Scientist: What is the target, and where does the binder sit?

Colleague: It is a virion structural protein, or possibly one domain of it. The site is mostly a surface of strands, bordered by loops and a short helical stretch.

Scientist: The target sequence is: MADTVSTQTITDVAGSKTVMKFTNKSDGTGESLVEKMTSANLNHLSTSTKIARVIYSVNTTDPKGSVEILFEGTTNATALFLSGQGTIDLQTPAIQIANNAGTPTGDILFSTHNFVNGDSYSIILEVR

The starting design, a 64-residue helical minibinder, is: QSAVEVFFKVLRNQRDNIPFLKKEFKIGIRLMKDPENRKEFFEILKKDPELARLFIKVAREALQ

The predicted pose of the binder on its target:
């Protein structure tokens, strides 16, 4: 059994940005450190790219439910905590979320926490 | 891991980015509507004075 997931590349322009949409419809299994953005497969994702904007809808029955977004490395670094619905828009490079993973790969992981059957997420993530 | 634990991982990992943490704080304070989350929240802060100071700094700036 596994959650039903999808991934869609919206924009991926070297030197500019990568924008992707991720969805999940949970059967209660959840996701643990699942690689969602792989630098080897994308034109604008590296160890130096930053998370600039996220548009999210995280729908959980349990008030303890959340989505964790991490930068991957030998030591992963949690970048985002998402619960409920909203937008985080970090308009200047100085406040964008820098990759501080130990020995980073540039890749991005998701984990769900306390998802049960019928929970879901829809997340648009922009890295620059 | 609970939502409260994940929220505090973000604070620890991004401690130098206060403008961003102010936005995460607005998400995180919604957790306190649940009594169990609220209890866990304060128990974590009680055990980690450095994290508590960071949280208070972010809270003051987010609420201005």

What evidence do we have?

Colleague: All structures and outcomes here are computed, with effects on binding inferred from modelled complexes rather than measured. Each step alters the incumbent, the best design so far, and is compared with it.

Scientist: How does Lys9Tyr/Glu36Lys fare?

Colleague: It is predicted to be very harmful. The binder's Lys9, in helix 1, forms a salt bridge with the target's Glu68 and a hydrogen bond with Thr78. Its Glu36, in helix 3, pairs with the target's Lys64. The substitutions remove both charge pairs, which may be why the variant cannot be placed reliably.

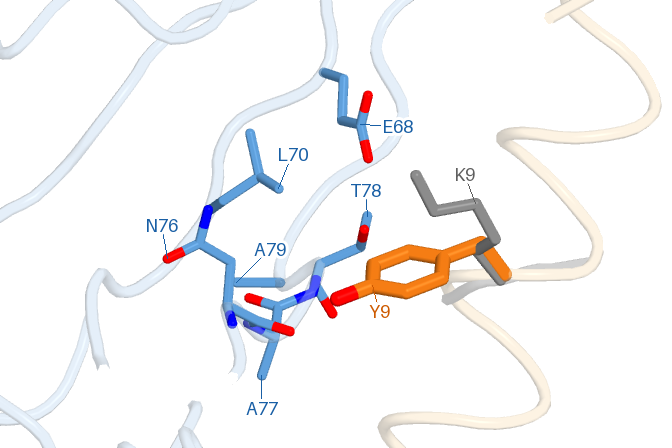
Lys9Tyr is overlaid on the earlier pose near Glu68 and Thr78, with the old side chain gray, the new orange and target residues blue. Here and below, any dashes link polar atoms that lie close in one sampled model; the discussion ignores those that don't recur across predictions.

Scientist: What about Glu24Tyr/Gly28Lys, in helix 2?

Colleague: That too is predicted to be severely harmful. The binder's Glu24 lies against the target's Phe81 and hydrogen-bonds to its backbone, while Gly28 just grazes that residue. Two bulkier side chains could crowd this spot, but with no trustworthy pose, that remains a guess.

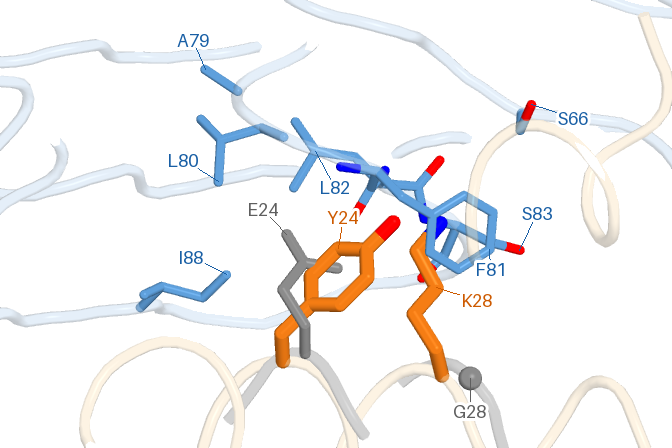
Glu24Tyr/Gly28Lys is overlaid on the earlier pose near Leu80, Phe81 and Leu82.

Scientist: And Pro19Glu/Lys23Tyr, in the same helix?

Colleague: This pair is predicted to be helpful and becomes the incumbent. Glu19 touches the target's Ile95, as proline does. Tyr23 keeps lysine's contacts with the target's Ile88 and Leu90 and adds a hydrogen bond to the Asp89 backbone. A ring with a polar tip plausibly suits hydrophobic side chains beside exposed backbone, though Glu19 may share the credit.

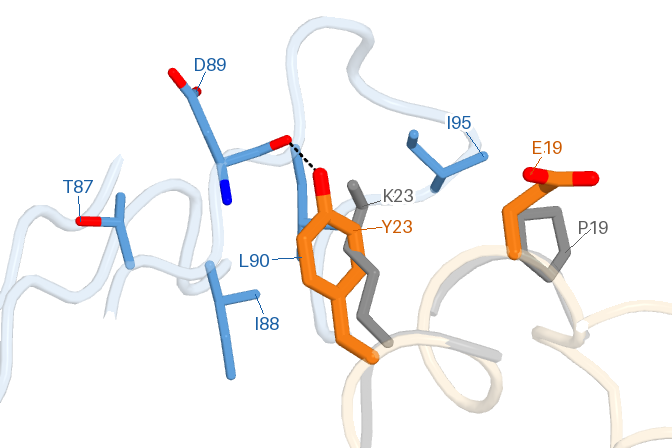
Pro19Glu/Lys23Tyr is shown with Ile88, Asp89, Leu90 and Ile95.

Scientist: What does Lys9Phe/Asn37Leu do?

Colleague: It is predicted to be strongly harmful. Leu37, in helix 3, still meets the target's Lys64, but Phe9 has no lasting contact where lysine reaches Glu68 and Thr78. The binder's neighbouring Val10 also loses the target's Ala79 and Phe81. Losing the charge pair probably loosens helix 1.

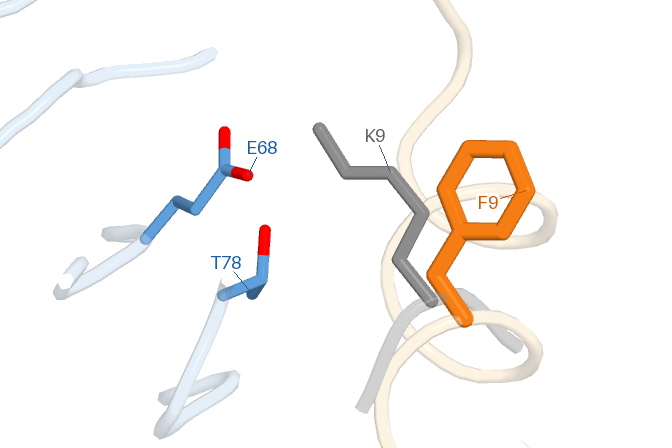
Lys9Phe is shown with Glu68 and Thr78.

Scientist: How about Gln14Leu/Glu24Leu?

Colleague: The pair is predicted to be very harmful, and no dependable pose emerges. The binder's Gln14, in helix 1, touches the target's Ile97 and bonds to the Ala98 backbone, while Glu24 bonds to the Phe81 backbone. Leucine side chains can make neither hydrogen bond, a likely cost.

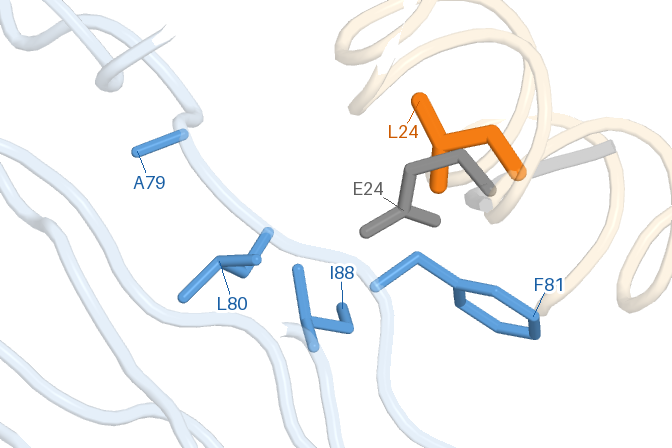
Glu24Leu is overlaid on the earlier pose near Leu80, Phe81 and Ile88.

Scientist: What comes of Glu24Asp/Ile27Thr?

Colleague: This is predicted to be highly harmful. Asp24 keeps the charge but is a carbon shorter, and makes no consistent contact. One helical turn along, Ile27 rests on the target's Tyr56, Phe81 and Ser83, whereas the smaller threonine retains only Phe81. Reach seems to matter here.

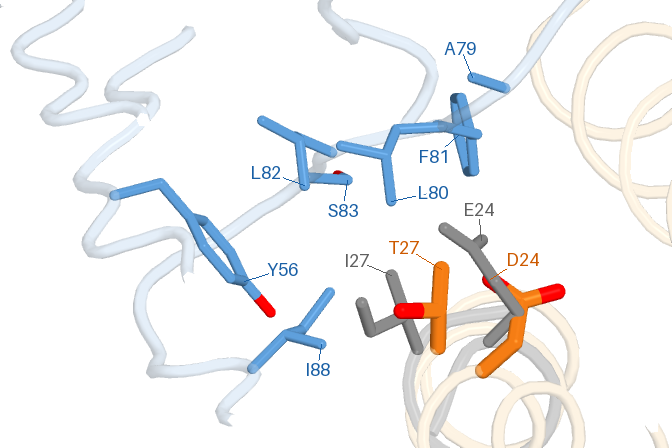
Glu24Asp/Ile27Thr is shown with Tyr56, Phe81 and Ser83.

Scientist: And Gln1Asp/Phe20Ile?

Colleague: It is predicted to be harmful. At the binder's tip, Gln1 hardly meets the target. Asp1 gains a hydrogen bond from its backbone to the target's His113 but brings negative charge near Glu68. In helix 2, Phe20 spans the target's Leu80, Ile88, Leu90 and Ile97, and isoleucine misses Leu90. Repulsion, poorer filling or both could be responsible.

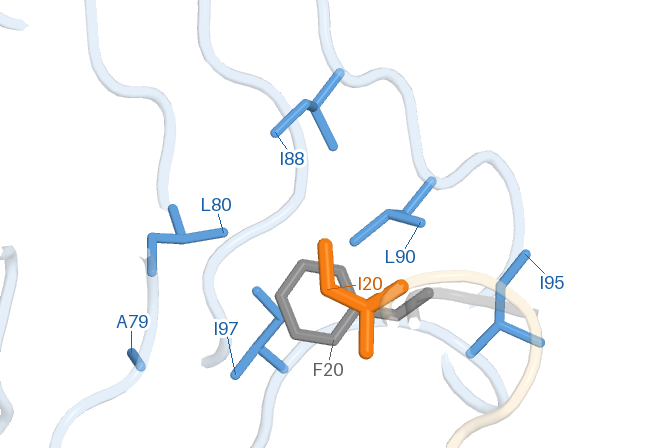
Phe20Ile is shown with Leu80, Ile88, Leu90 and Ile97.

Scientist: What happens with Glu24Gln/Ile27Arg?

Colleague: The substitutions are predicted to be severely harmful. Gln24 loses the bond to the target's Phe81 backbone and only brushes the surface, suggesting that an amide cannot stand in for the carboxylate. Arg27 hydrogen-bonds to the target's Tyr56 but gives up isoleucine's packing.

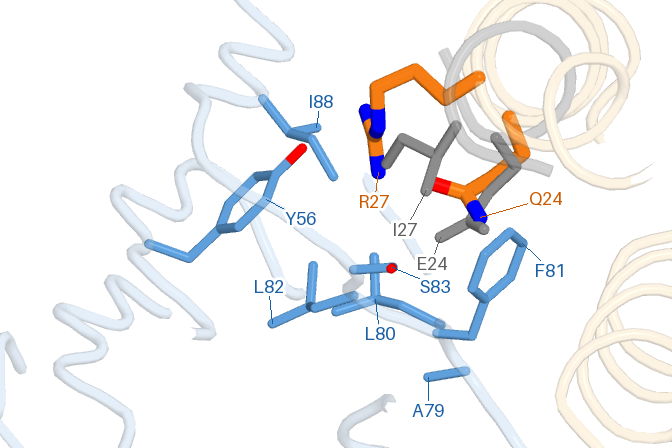
Glu24Gln/Ile27Arg is shown with Tyr56, Phe81 and Ser83.

Scientist: How does Ala3Val/Gln14Glu compare?

Colleague: It is predicted to be harmless, about level with the incumbent, which stays. Early in helix 1, Val3 adds the target's Lys64 and His113 to alanine's contact with Phe81. Glu14 loses glutamine's bond to the Ala98 backbone, having no side-chain donor, and scarcely reaches Ile97. Gain and loss may cancel, or both may be minor.

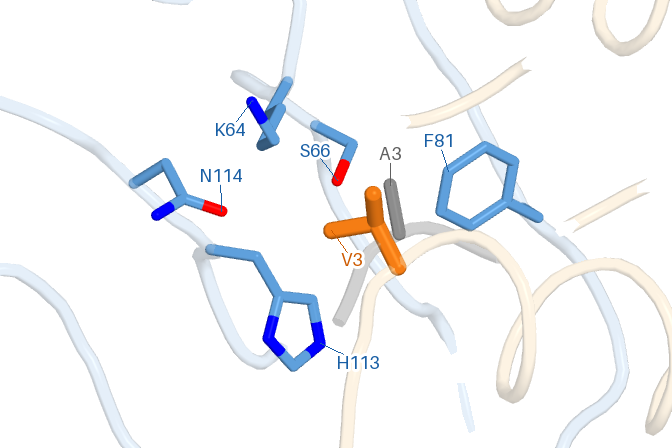
Ala3Val is shown with Lys64, Phe81 and His113.

Scientist: What about Asn17Ser/Tyr23Glu?

Colleague: That step is predicted to be harmful. The binder's Asn17, in the loop between helices 1 and 2, bonds to the target's backbone at Ile95 and Gln96. Serine, apparently too short, holds no stable contact. Glu23 keeps the target's Ile88 but loses Leu90 and the Asp89 bond, so either substitution could hurt.

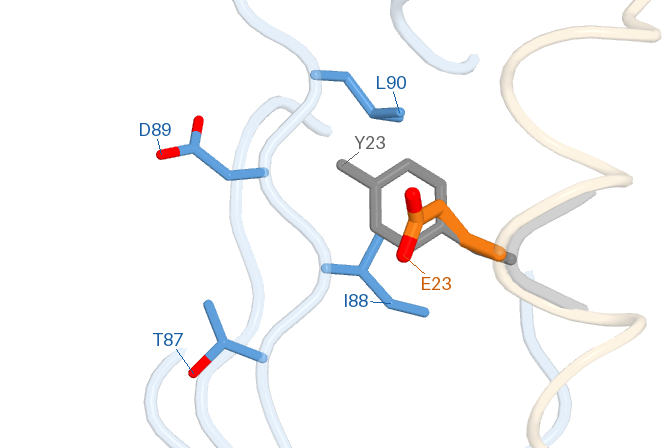
Tyr23Glu is shown with Ile88, Asp89 and Leu90.

Scientist: And Phe20Tyr/Ile27Phe?

Colleague: Together they are predicted to be harmful. Tyr20 keeps phenylalanine's contacts and adds a bond to the target's Ala79 backbone, while Phe27 keeps isoleucine's and adds Leu82. The contacts don't explain the decline, though burying a hydroxyl or fitting a larger ring might carry a cost.

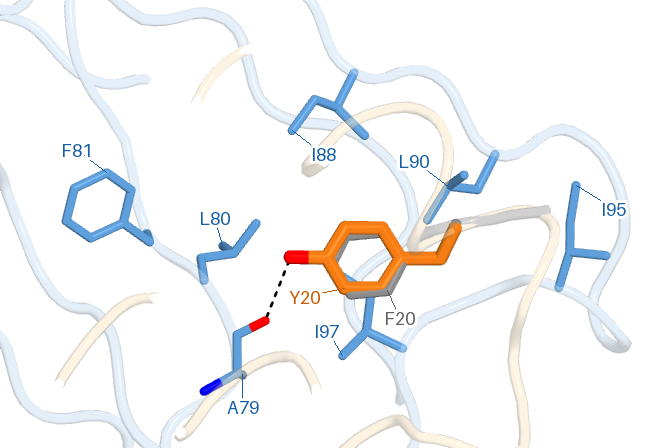
Phe20Tyr is shown with Ala79, Leu80, Ile88, Leu90 and Ile97.

Scientist: What does Phe7Tyr/Gln14Tyr do in helix 1?

Colleague: It is predicted to be helpful, and this variant takes over as incumbent. Tyr7 lies on the target's Phe81, as phenylalanine does. Tyr14 preserves glutamine's Ile97 contact and Ala98 backbone bond, and also reaches Ala79 and Asn100. Elsewhere, the binder's Arg30 gains a hydrogen bond to the target's Ser83. The broader coverage by Tyr14 is a plausible cause, but neither substitution is tested alone.

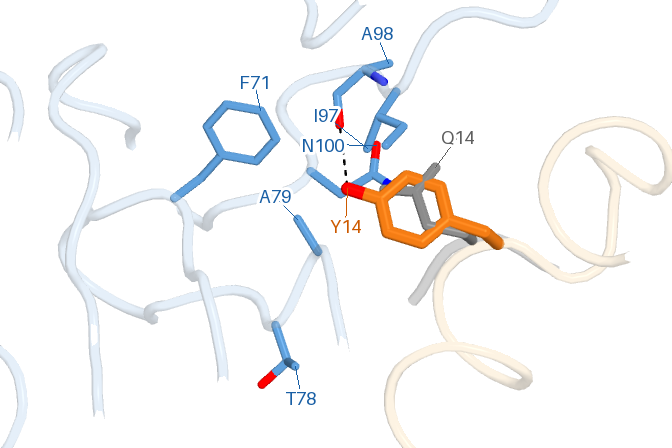
Gln14Tyr is shown with Ala79, Ile97, Ala98 and Asn100.

Scientist: How about Val6Leu/Lys9Arg?

Colleague: This is predicted to be harmless, bringing no clear change, so it isn't carried forward. Leu6 meets the target's Glu68, Phe81 and His113, just as valine does. Arg9 preserves the Glu68 salt bridge and Thr78 contact. Given the earlier aromatic variants, positive charge looks like the useful feature at position 9.

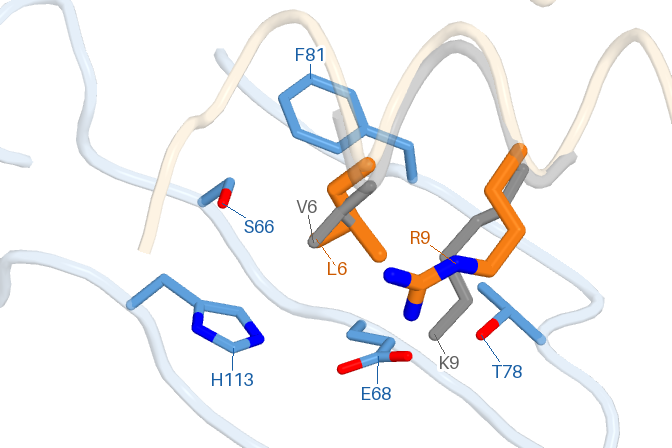
Val6Leu/Lys9Arg is shown with Glu68, Thr78, Phe81 and His113.

Scientist: What is the result of Glu19Trp/Tyr23Gln?

Colleague: The pair is predicted to be harmful. Despite its size, Trp19 touches only the target's Ile95, like glutamate. Gln23 keeps Ile88 and the Asp89 backbone bond but loses tyrosine's contacts with Thr87 and Leu90. The hydrogen bond alone seems not to replace the ring.

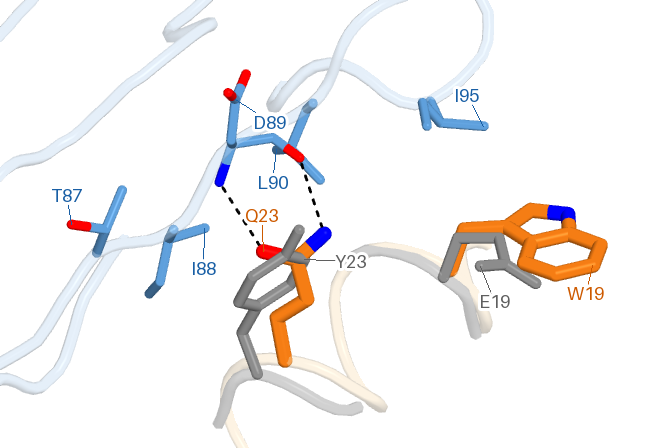
Glu19Trp/Tyr23Gln is shown with Thr87, Ile88, Asp89, Leu90 and Ile95.

Scientist: And Ala3Pro/Tyr23Gln?

Colleague: It is likewise predicted to be harmful. Pro3 retains alanine's contacts with the target's Lys64 and Phe81, while Gln23 again loses Thr87 and Leu90. In both steps the binder's Glu24 also stops packing against Phe81. The shared pattern points toward the missing tyrosine, without clearing its partner substitutions.

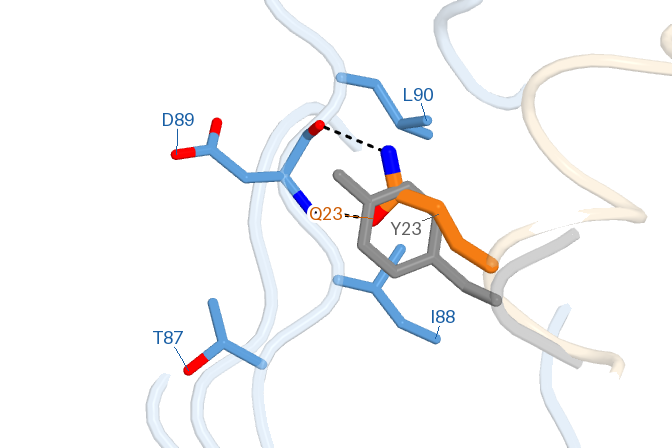
Tyr23Gln is shown with Thr87, Ile88, Asp89 and Leu90.

Scientist: How does Glu24Gln/Ile27Arg fare on this incumbent?

Colleague: Once more it is predicted to be very harmful. Gln24 loses its hold on the target's Phe81. This time Arg27 bonds to that backbone and touches Phe81 and Ile88, but abandons Tyr56 and Leu82. The binder's Ala3 also slips off Lys64 and Phe81, suggesting a wider shift.

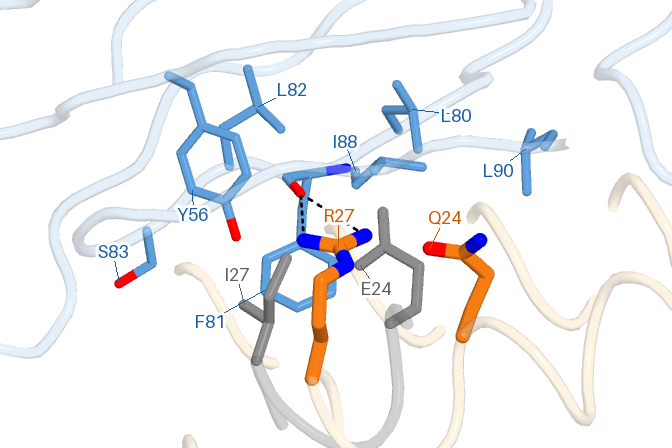
Glu24Gln/Ile27Arg is shown with Tyr56, Phe81, Leu82 and Ile88.

Scientist: Which design is best overall?

Colleague: The one carrying Phe7Tyr/Gln14Tyr/Pro19Glu/Lys23Tyr. It is predicted to bind far better than the start, with a confidently modelled interface. Its sequence is: QSAVEVYFKVLRNYRDNIEFLKYEFKIGIRLMKDPENRKEFFEILKKDPELARLFIKVAREALQ

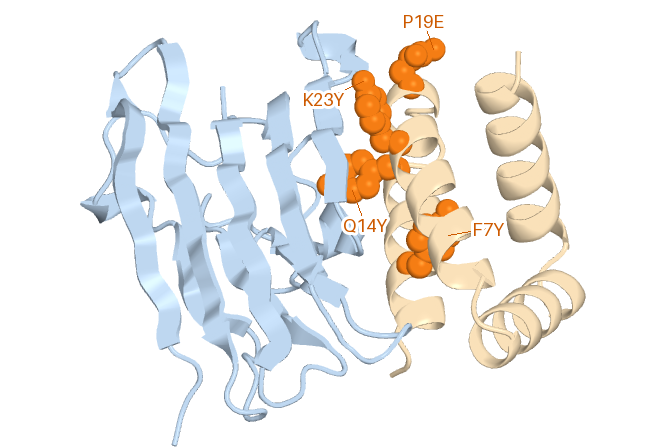
The final complex is shown with the target pale blue, the binder pale orange and the changed side chains as orange spheres.

Scientist: So what does this target want from a binder?

Colleague: The predictions favor hydrophobic cover combined with hydrogen bonds to exposed backbone. The target's Phe81 is central, surrounded by binder positions 3, 6, 7, 10, 24, 27 and 31, mostly nonpolar or aromatic. Phenylalanine at binder position 20 suits the target's Leu80, Ile88, Leu90 and Ile97, and isoleucine at 27 suits Tyr56 and Phe81. Tyrosines at 14 and 23 offer both packing and backbone bonds.

Among the binder's polar residues, the predictions favor glutamate at 24 for the target's Phe81 backbone, lysine or arginine at 9 for Glu68, and asparagine at 17 for the Ile95 backbone. They argue against replacing Glu24, putting an aromatic at 9, removing the ring at 23, or resizing 20 and 27. Since every step pairs substitutions, these preferences for single positions remain inferences.